# Designing a nanobody against ribosome-binding factor A

Target, ribosome-binding factor A from the Parcubacteria group: MSHNAERLASFLGREVTEFLLRHAVMPEGAFFSVSRVLLDNALDKAQVFILIFPDKLAHESFTEIKHSEREVRKYIASRLKRHKIPHIKFVLDTTQTKQVRLEKLLENIENN

Starting nanobody, numbered sequentially along its chain: EVQLVESGGGVVQPGGSLRLSCAASGFTFDNYAMYWYRQAAGIERELIARISGGGSAKYVDSVKGRFTISRDNSENTMYLQMNSLRAEDTGLYYCAKPVEVRPGAYGNIWGQGTLVTVSS

Every verdict on binding comes from a predicted interface score, and the structures too are computed rather than measured.

## 1. R50I + R102Q

What happens when the binder trades two arginines for uncharged residues?

Prediction: The variant ranks far lower than the starting design. Binder R50 in CDR2 forms a salt bridge with target E64 and a hydrogen bond to the A24 backbone, while binder R102 in CDR3 bonds to the backbone of target L105. The variant cannot be placed reliably, and either substitution could be responsible.

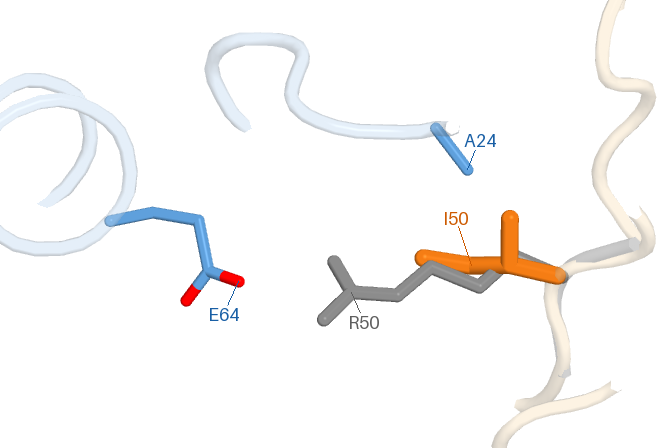
R50I overlaid on the earlier pose, with the old side chain gray, the new one orange, and target A24 and E64 blue. Dashes in these pictures mark polar contacts in a single prediction; the text follows the consensus of the predictions, so the two can differ.

## 2. A33E + P98M

How do longer side chains in CDR1 and CDR3 fare?

Prediction: The effect is positive, and this variant becomes the current lead. Binder M98 keeps proline's contacts with target L21 and M26 and also reaches F32, plausibly because flexible methionine suits this hydrophobic patch. As the pose shifts, binder residue 33 moves its backbone hydrogen bond from target L21 to R22 and adds a bond to H23. Either substitution may account for the gain.

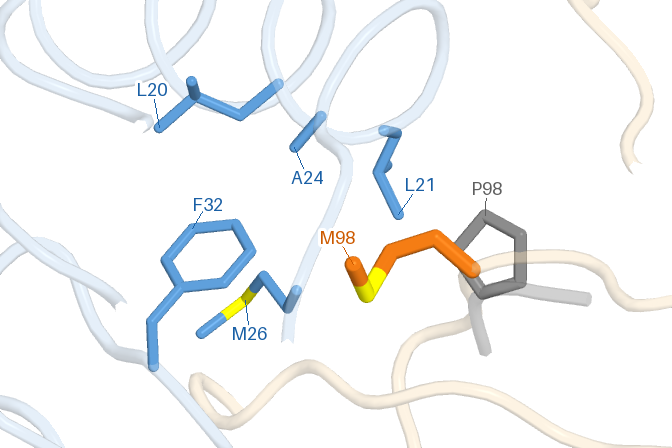
P98M with target L21, M26 and F32.

## 3. V101Y + Y106W

What do larger aromatics do in CDR3?

Prediction: The variant is far inferior by the score. In the current lead, V101 rests against target F31 and I109, and Y106 against target T17, L21 and F32. Extra bulk may crowd these sites, but there is no dependable pose to check.

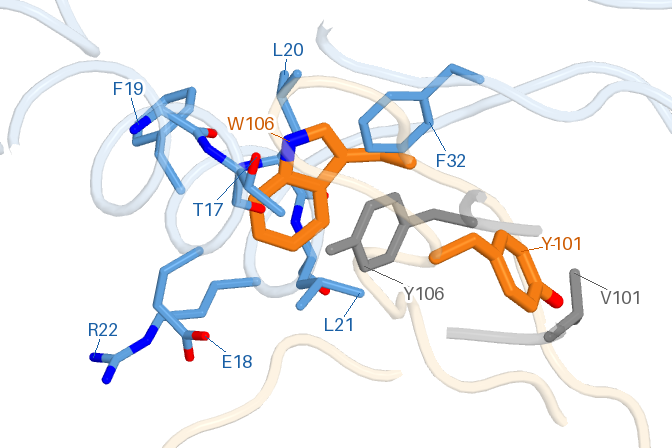
V101Y + Y106W overlaid on the earlier pose, near target T17, L21 and F32.

## 4. E33Q + M98F + G104Q + Y106K

What if positions 33 and 98 change again, along with more of CDR3?

Prediction: The effect is strongly negative. No convincing complex emerges. Lysine puts a charge where binder Y106 meets hydrophobic target L21 and F32, a plausible cost, though the other substitutions also alter contacting residues.

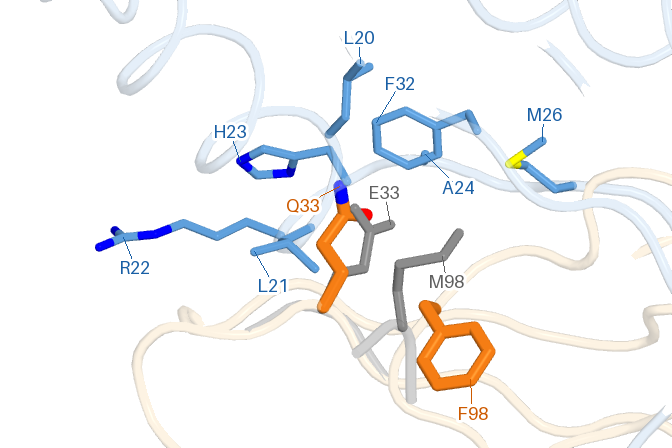
E33Q + M98F overlaid on the earlier pose, near target R22, H23, M26 and F32.

## 5. R50F + P103V

How does the binder respond to phenylalanine in CDR2 and valine in CDR3?

Prediction: It ranks far lower, with its placement uncertain. In the current lead, R50 hydrogen-bonds to the backbone of target H23, which a phenylalanine side chain cannot do. Binder P103 only grazes target L105, but may help shape the loop.

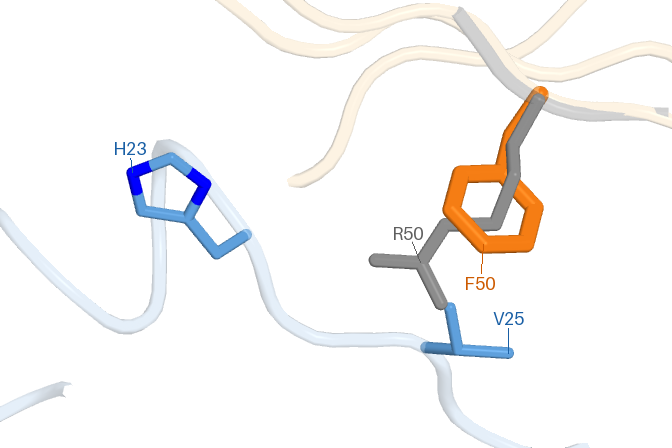
R50F overlaid on the earlier pose, beside target H23 and V25.

## 6. F29N + R102L

What follows from making CDR1 more polar and CDR3 more hydrophobic?

Prediction: The ranking falls sharply, and no reliable pose is found. Leucine cannot reproduce arginine's side-chain hydrogen bond to target L105. Binder F29 has no stable target contact, but this residue usually anchors CDR1 internally, so asparagine may unsettle the loop.

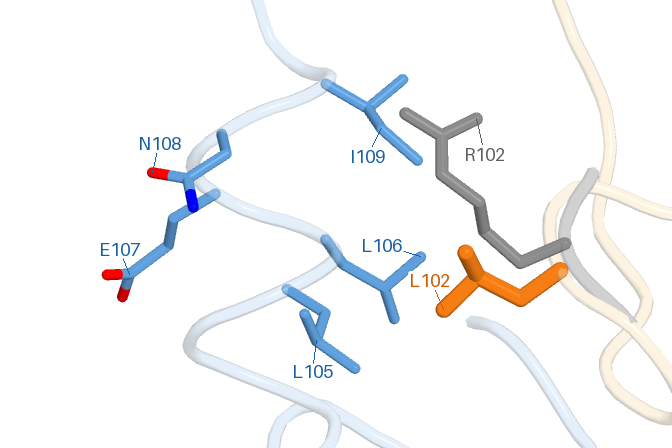
R102L with target L105 and I109.

## 7. N31S + R102L + A105L + Y106L

What if R102L comes with further CDR3 leucines and a serine in CDR1?

Prediction: This variant is superior by the score and becomes the current lead. Binder L105 packs against target F31, F32, L102 and L106, where alanine made only glancing contact. Binder L106 keeps the backbone hydrogen bond with target F32 and reaches L20, while binder L102 still lies against target L105 and I109.

Hydrophobic packing may outweigh the lost hydrogen bonds from binder residues 102 and 104, though no substitution is isolated. R102L is evidently tolerable in this company.

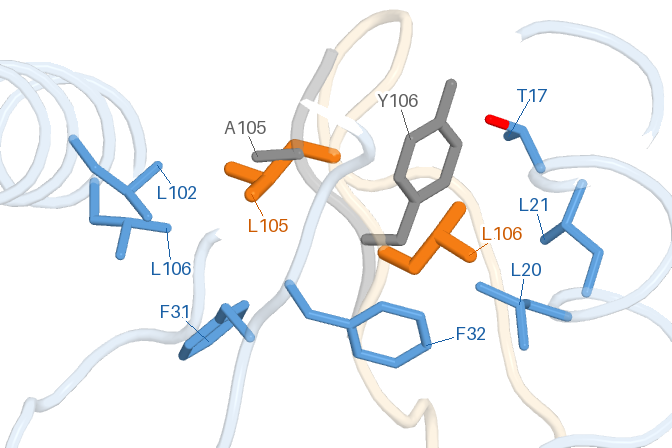
A105L + Y106L with target L20, L21, F31, F32, L102 and L106.

## 8. M98W + L105Y

How do large rings fare on the same hydrophobic surface?

Prediction: The effect is strongly negative. In the current lead, M98 already contacts target L21, A24, M26 and F32, and binder L105 is also well packed. Rigid rings may not fit these spaces, although the variant's pose is too uncertain to tell.

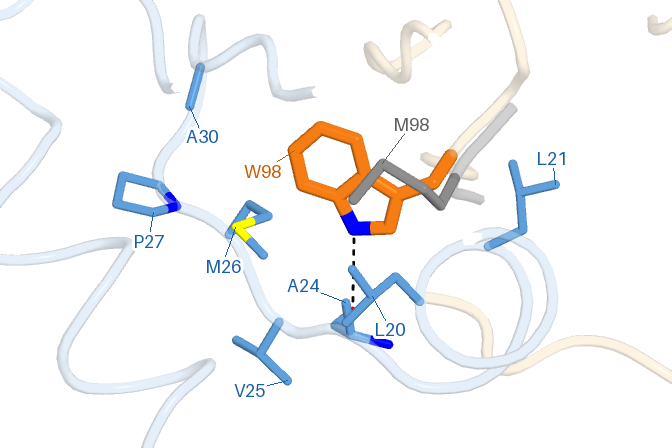
M98W with target L21, A24 and M26.

## 9. S31G + V101A + L102F + G107E

What comes of shrinking two side chains and enlarging two others?

Prediction: The variant ranks far lower and has no trustworthy pose. Alanine offers less surface than binder V101 to target F31 and I109, and glutamate adds bulk and charge where binder G107 skims target A30 and F31. These are only candidate causes.

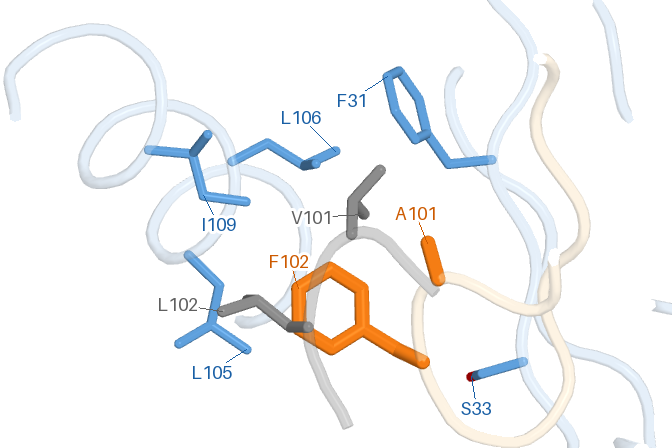
V101A + L102F overlaid on the earlier pose, near target F31, L105 and I109.

## 10. E100R + L106Y

What if tyrosine returns to position 106 while position 100 reverses its charge?

Prediction: The result is inferior by the score. Binder Y106 keeps the backbone bond with target F32 but contacts T17 in place of L20, and binder R100 stays peripheral. Binder G104 regains its bond to target S33, yet binder V101 and L105 lose contact with target I109 and F32, respectively, which may matter more here.

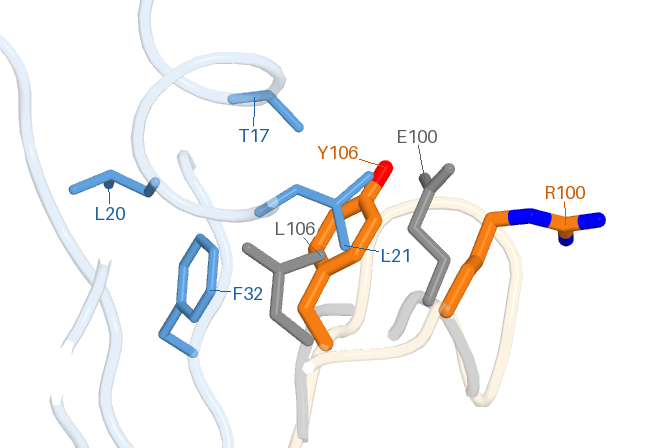
E100R + L106Y with target T17, L20, L21 and F32.

## 11. S31D + E33Y + E100Q + G104N

How does a different set of polar side chains compare?

Prediction: It ranks lower. Binder N104 adds hydrogen bonds to target S33 and V34, but binder Y33 now leans on target H23 without bonding to it, and binder L105 and L106 both stop packing against target F32. The new hydrogen bonds apparently do not repay those losses.

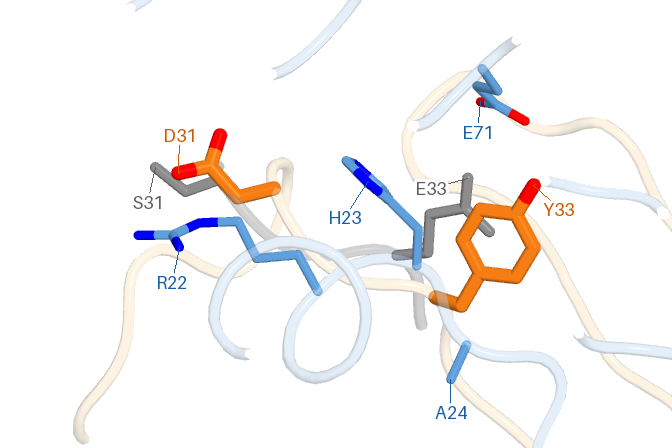
S31D + E33Y with target R22 and H23.

## 12. Y32A + L102Y

What happens when CDR1 gives up a tyrosine and CDR3 receives one?

Prediction: The variant is far inferior by the score. Binder A32 loses the ring's contacts with target L21 and R22, and neighbouring E33 loses its backbone bond to target R22. Binder Y102 retains leucine's partners, so the CDR1 substitution seems the likelier cause.

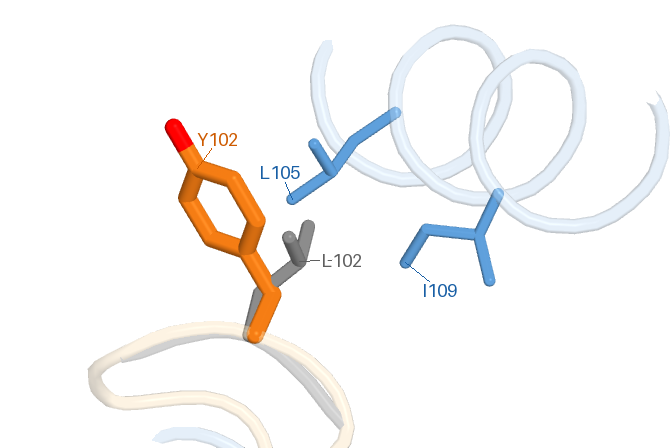
L102Y with target L105 and I109.

## 13. Y32F + G104E

What if position 32 keeps its ring without the hydroxyl, and position 104 becomes glutamate?

Prediction: The effect is large and negative. The pose shifts, leaving neither new residue in stable contact with the target. The hydroxyl may matter, or glutamate may sit poorly beside the target's F32–V34 strand.

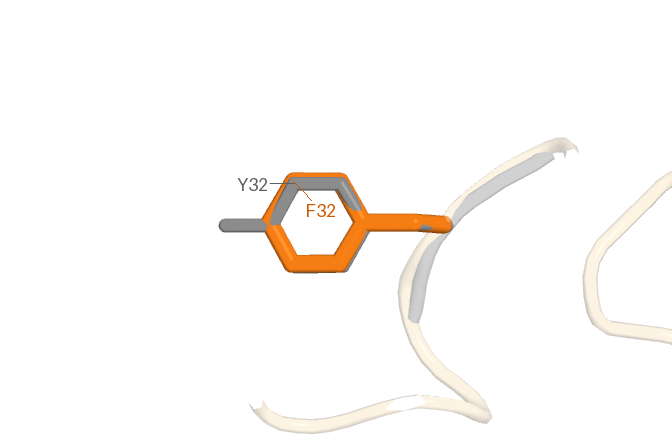
Y32F, with the old binder overlaid on the new pose and no target residue near enough to draw.

## 14. E33A + L106Y

How does restoring two starting residues affect the current lead?

Prediction: The variant ranks lower. Binder A33 touches target R22 but lacks glutamate's hydrogen bonds to R22 and H23, and binder Y106 again exchanges target L20 for T17. Despite some gains elsewhere, binder Y35 loses target H23 and V25, and binder M98 loses target L21, suggesting a looser fit along this stretch.

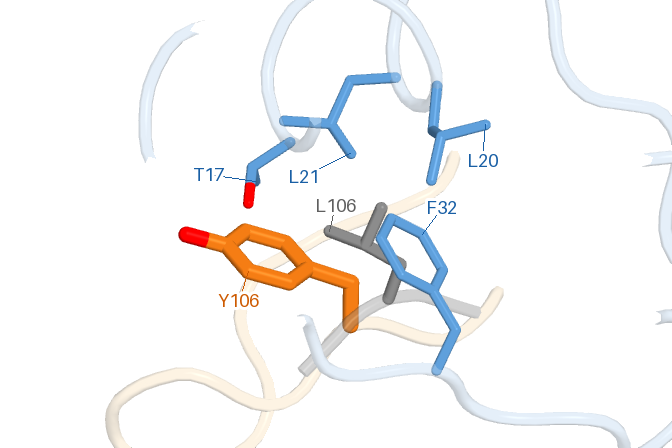
L106Y with target T17, L20, L21 and F32.

## 15. S31F + Y32E + E100D + L106F

What does a mix of phenylalanines and acidic residues do?

Prediction: It ranks far lower, with no well-defined complex. Glutamate is probably a poor stand-in for binder Y32 against target L21, and phenylalanine may fit less well than binder L106 beside target L20 and F32.

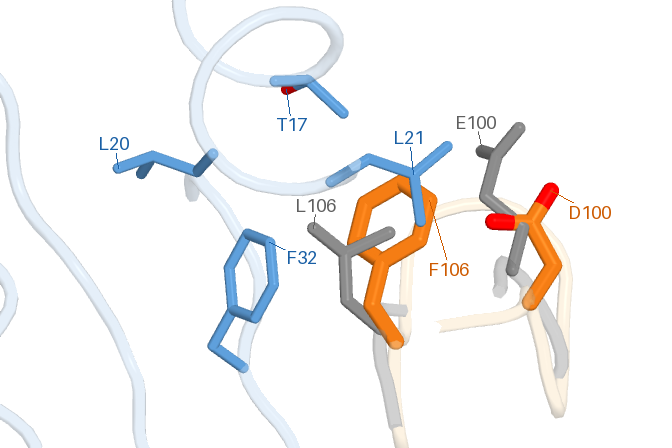
E100D + L106F with target T17, L20, L21 and F32.

## 16. Y32E + V99I + L105I + L106V

What if Y32E accompanies modest aliphatic swaps in CDR3?

Prediction: The effect is strongly negative. Binder E32 makes no lasting contact, and binder E33 and Y35 lose their hydrogen bonds to target R22 and H23. Binder I105 packs only against target L102, and binder V106 no longer reaches target L20. The disruption around CDR1 may explain much of the drop.

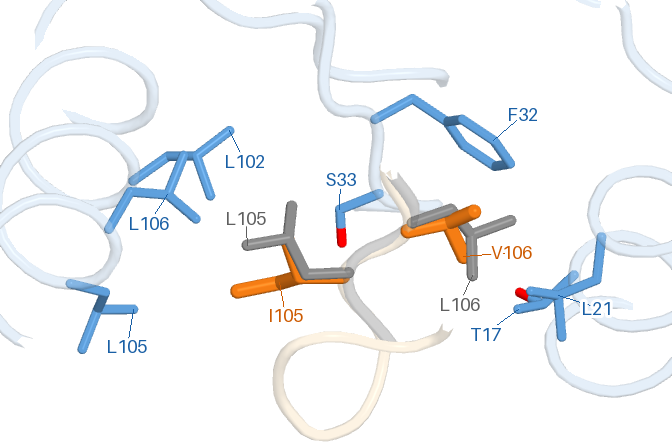
L105I + L106V with target L21, F32 and L102.

## 17. S52A + L105V

How do smaller residues in CDR2 and CDR3 fare?

Prediction: The variant ranks higher and becomes the current lead. Binder residue 52 has no stable target contact before or after, and binder V105 keeps only target L102 among leucine's partners. Binder R50 gains packing with target V25, while binder V101 loses target I109. These contacts do not readily explain the improvement.

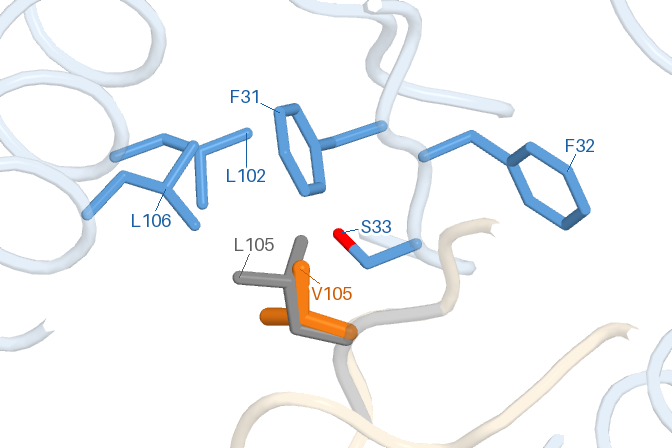
L105V with target F31, F32, L102 and L106.

## 18. Y32E + L106S

What happens with glutamate at position 32 and serine at 106?

Prediction: The variant is far inferior by the score and cannot be positioned with confidence. In the current lead, Y32 and L106 both cover target L21, and the leucine also meets target T17, L20 and F32. Smaller polar residues probably leave that largely hydrophobic surface poorly matched.

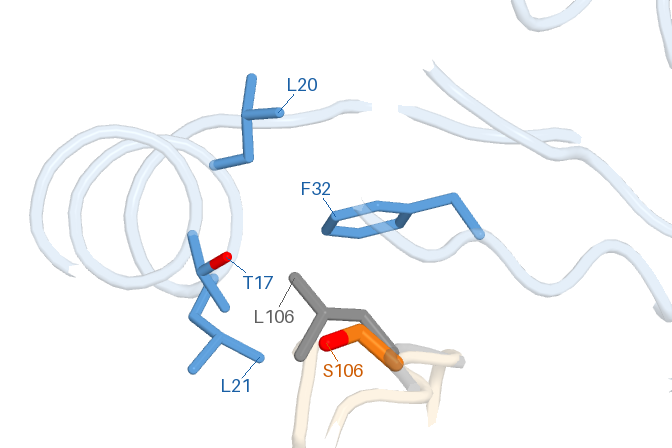
L106S with target T17, L20, L21 and F32.

## What this target wants from a binder

The best design overall is variant 17: EVQLVESGGGVVQPGGSLRLSCAASGFTFDSYEMYWYRQAAGIERELIARIAGGGSAKYVDSVKGRFTISRDNSENTMYLQMNSLRAEDTGLYYCAKMVEVLPGVLGNIWGQGTLVTVSS

It carries N31S + A33E + S52A + P98M + R102L + A105V + Y106L, ranks far higher than the start, and has a confidently predicted interface.

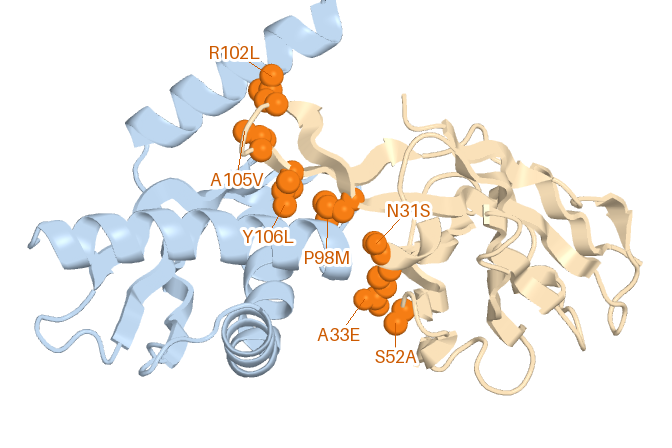
The final complex, with the target pale blue, the binder pale orange, and side chains that differ from the start as orange spheres.

The predictions favor moderately sized, nonaromatic hydrophobic side chains in CDR3. Binder M98 and L106 cover the patch around target L21 and F32, with L106 also bonding to the F32 backbone. Binder V101 meets target F31, binder L102 meets target L105 and I109, and binder V105 meets target L102.

Along target residues 21–28, they favor tyrosine at binder position 32 for packing, together with hydrogen bonds to the target backbone from binder E33, Y35, Y37, R50 and N108. The binder's framework also supplies L47 against target V25, and W110 and a salt-bridging R45 against target E28.

The predictions disfavor variants that replace binder Y32 or R50, put rings at 98, 101, 102 or 105, or exchange L106 for an aromatic, smaller or polar residue. Because these substitutions all come in combinations, each is a caution rather than a rule about a single position.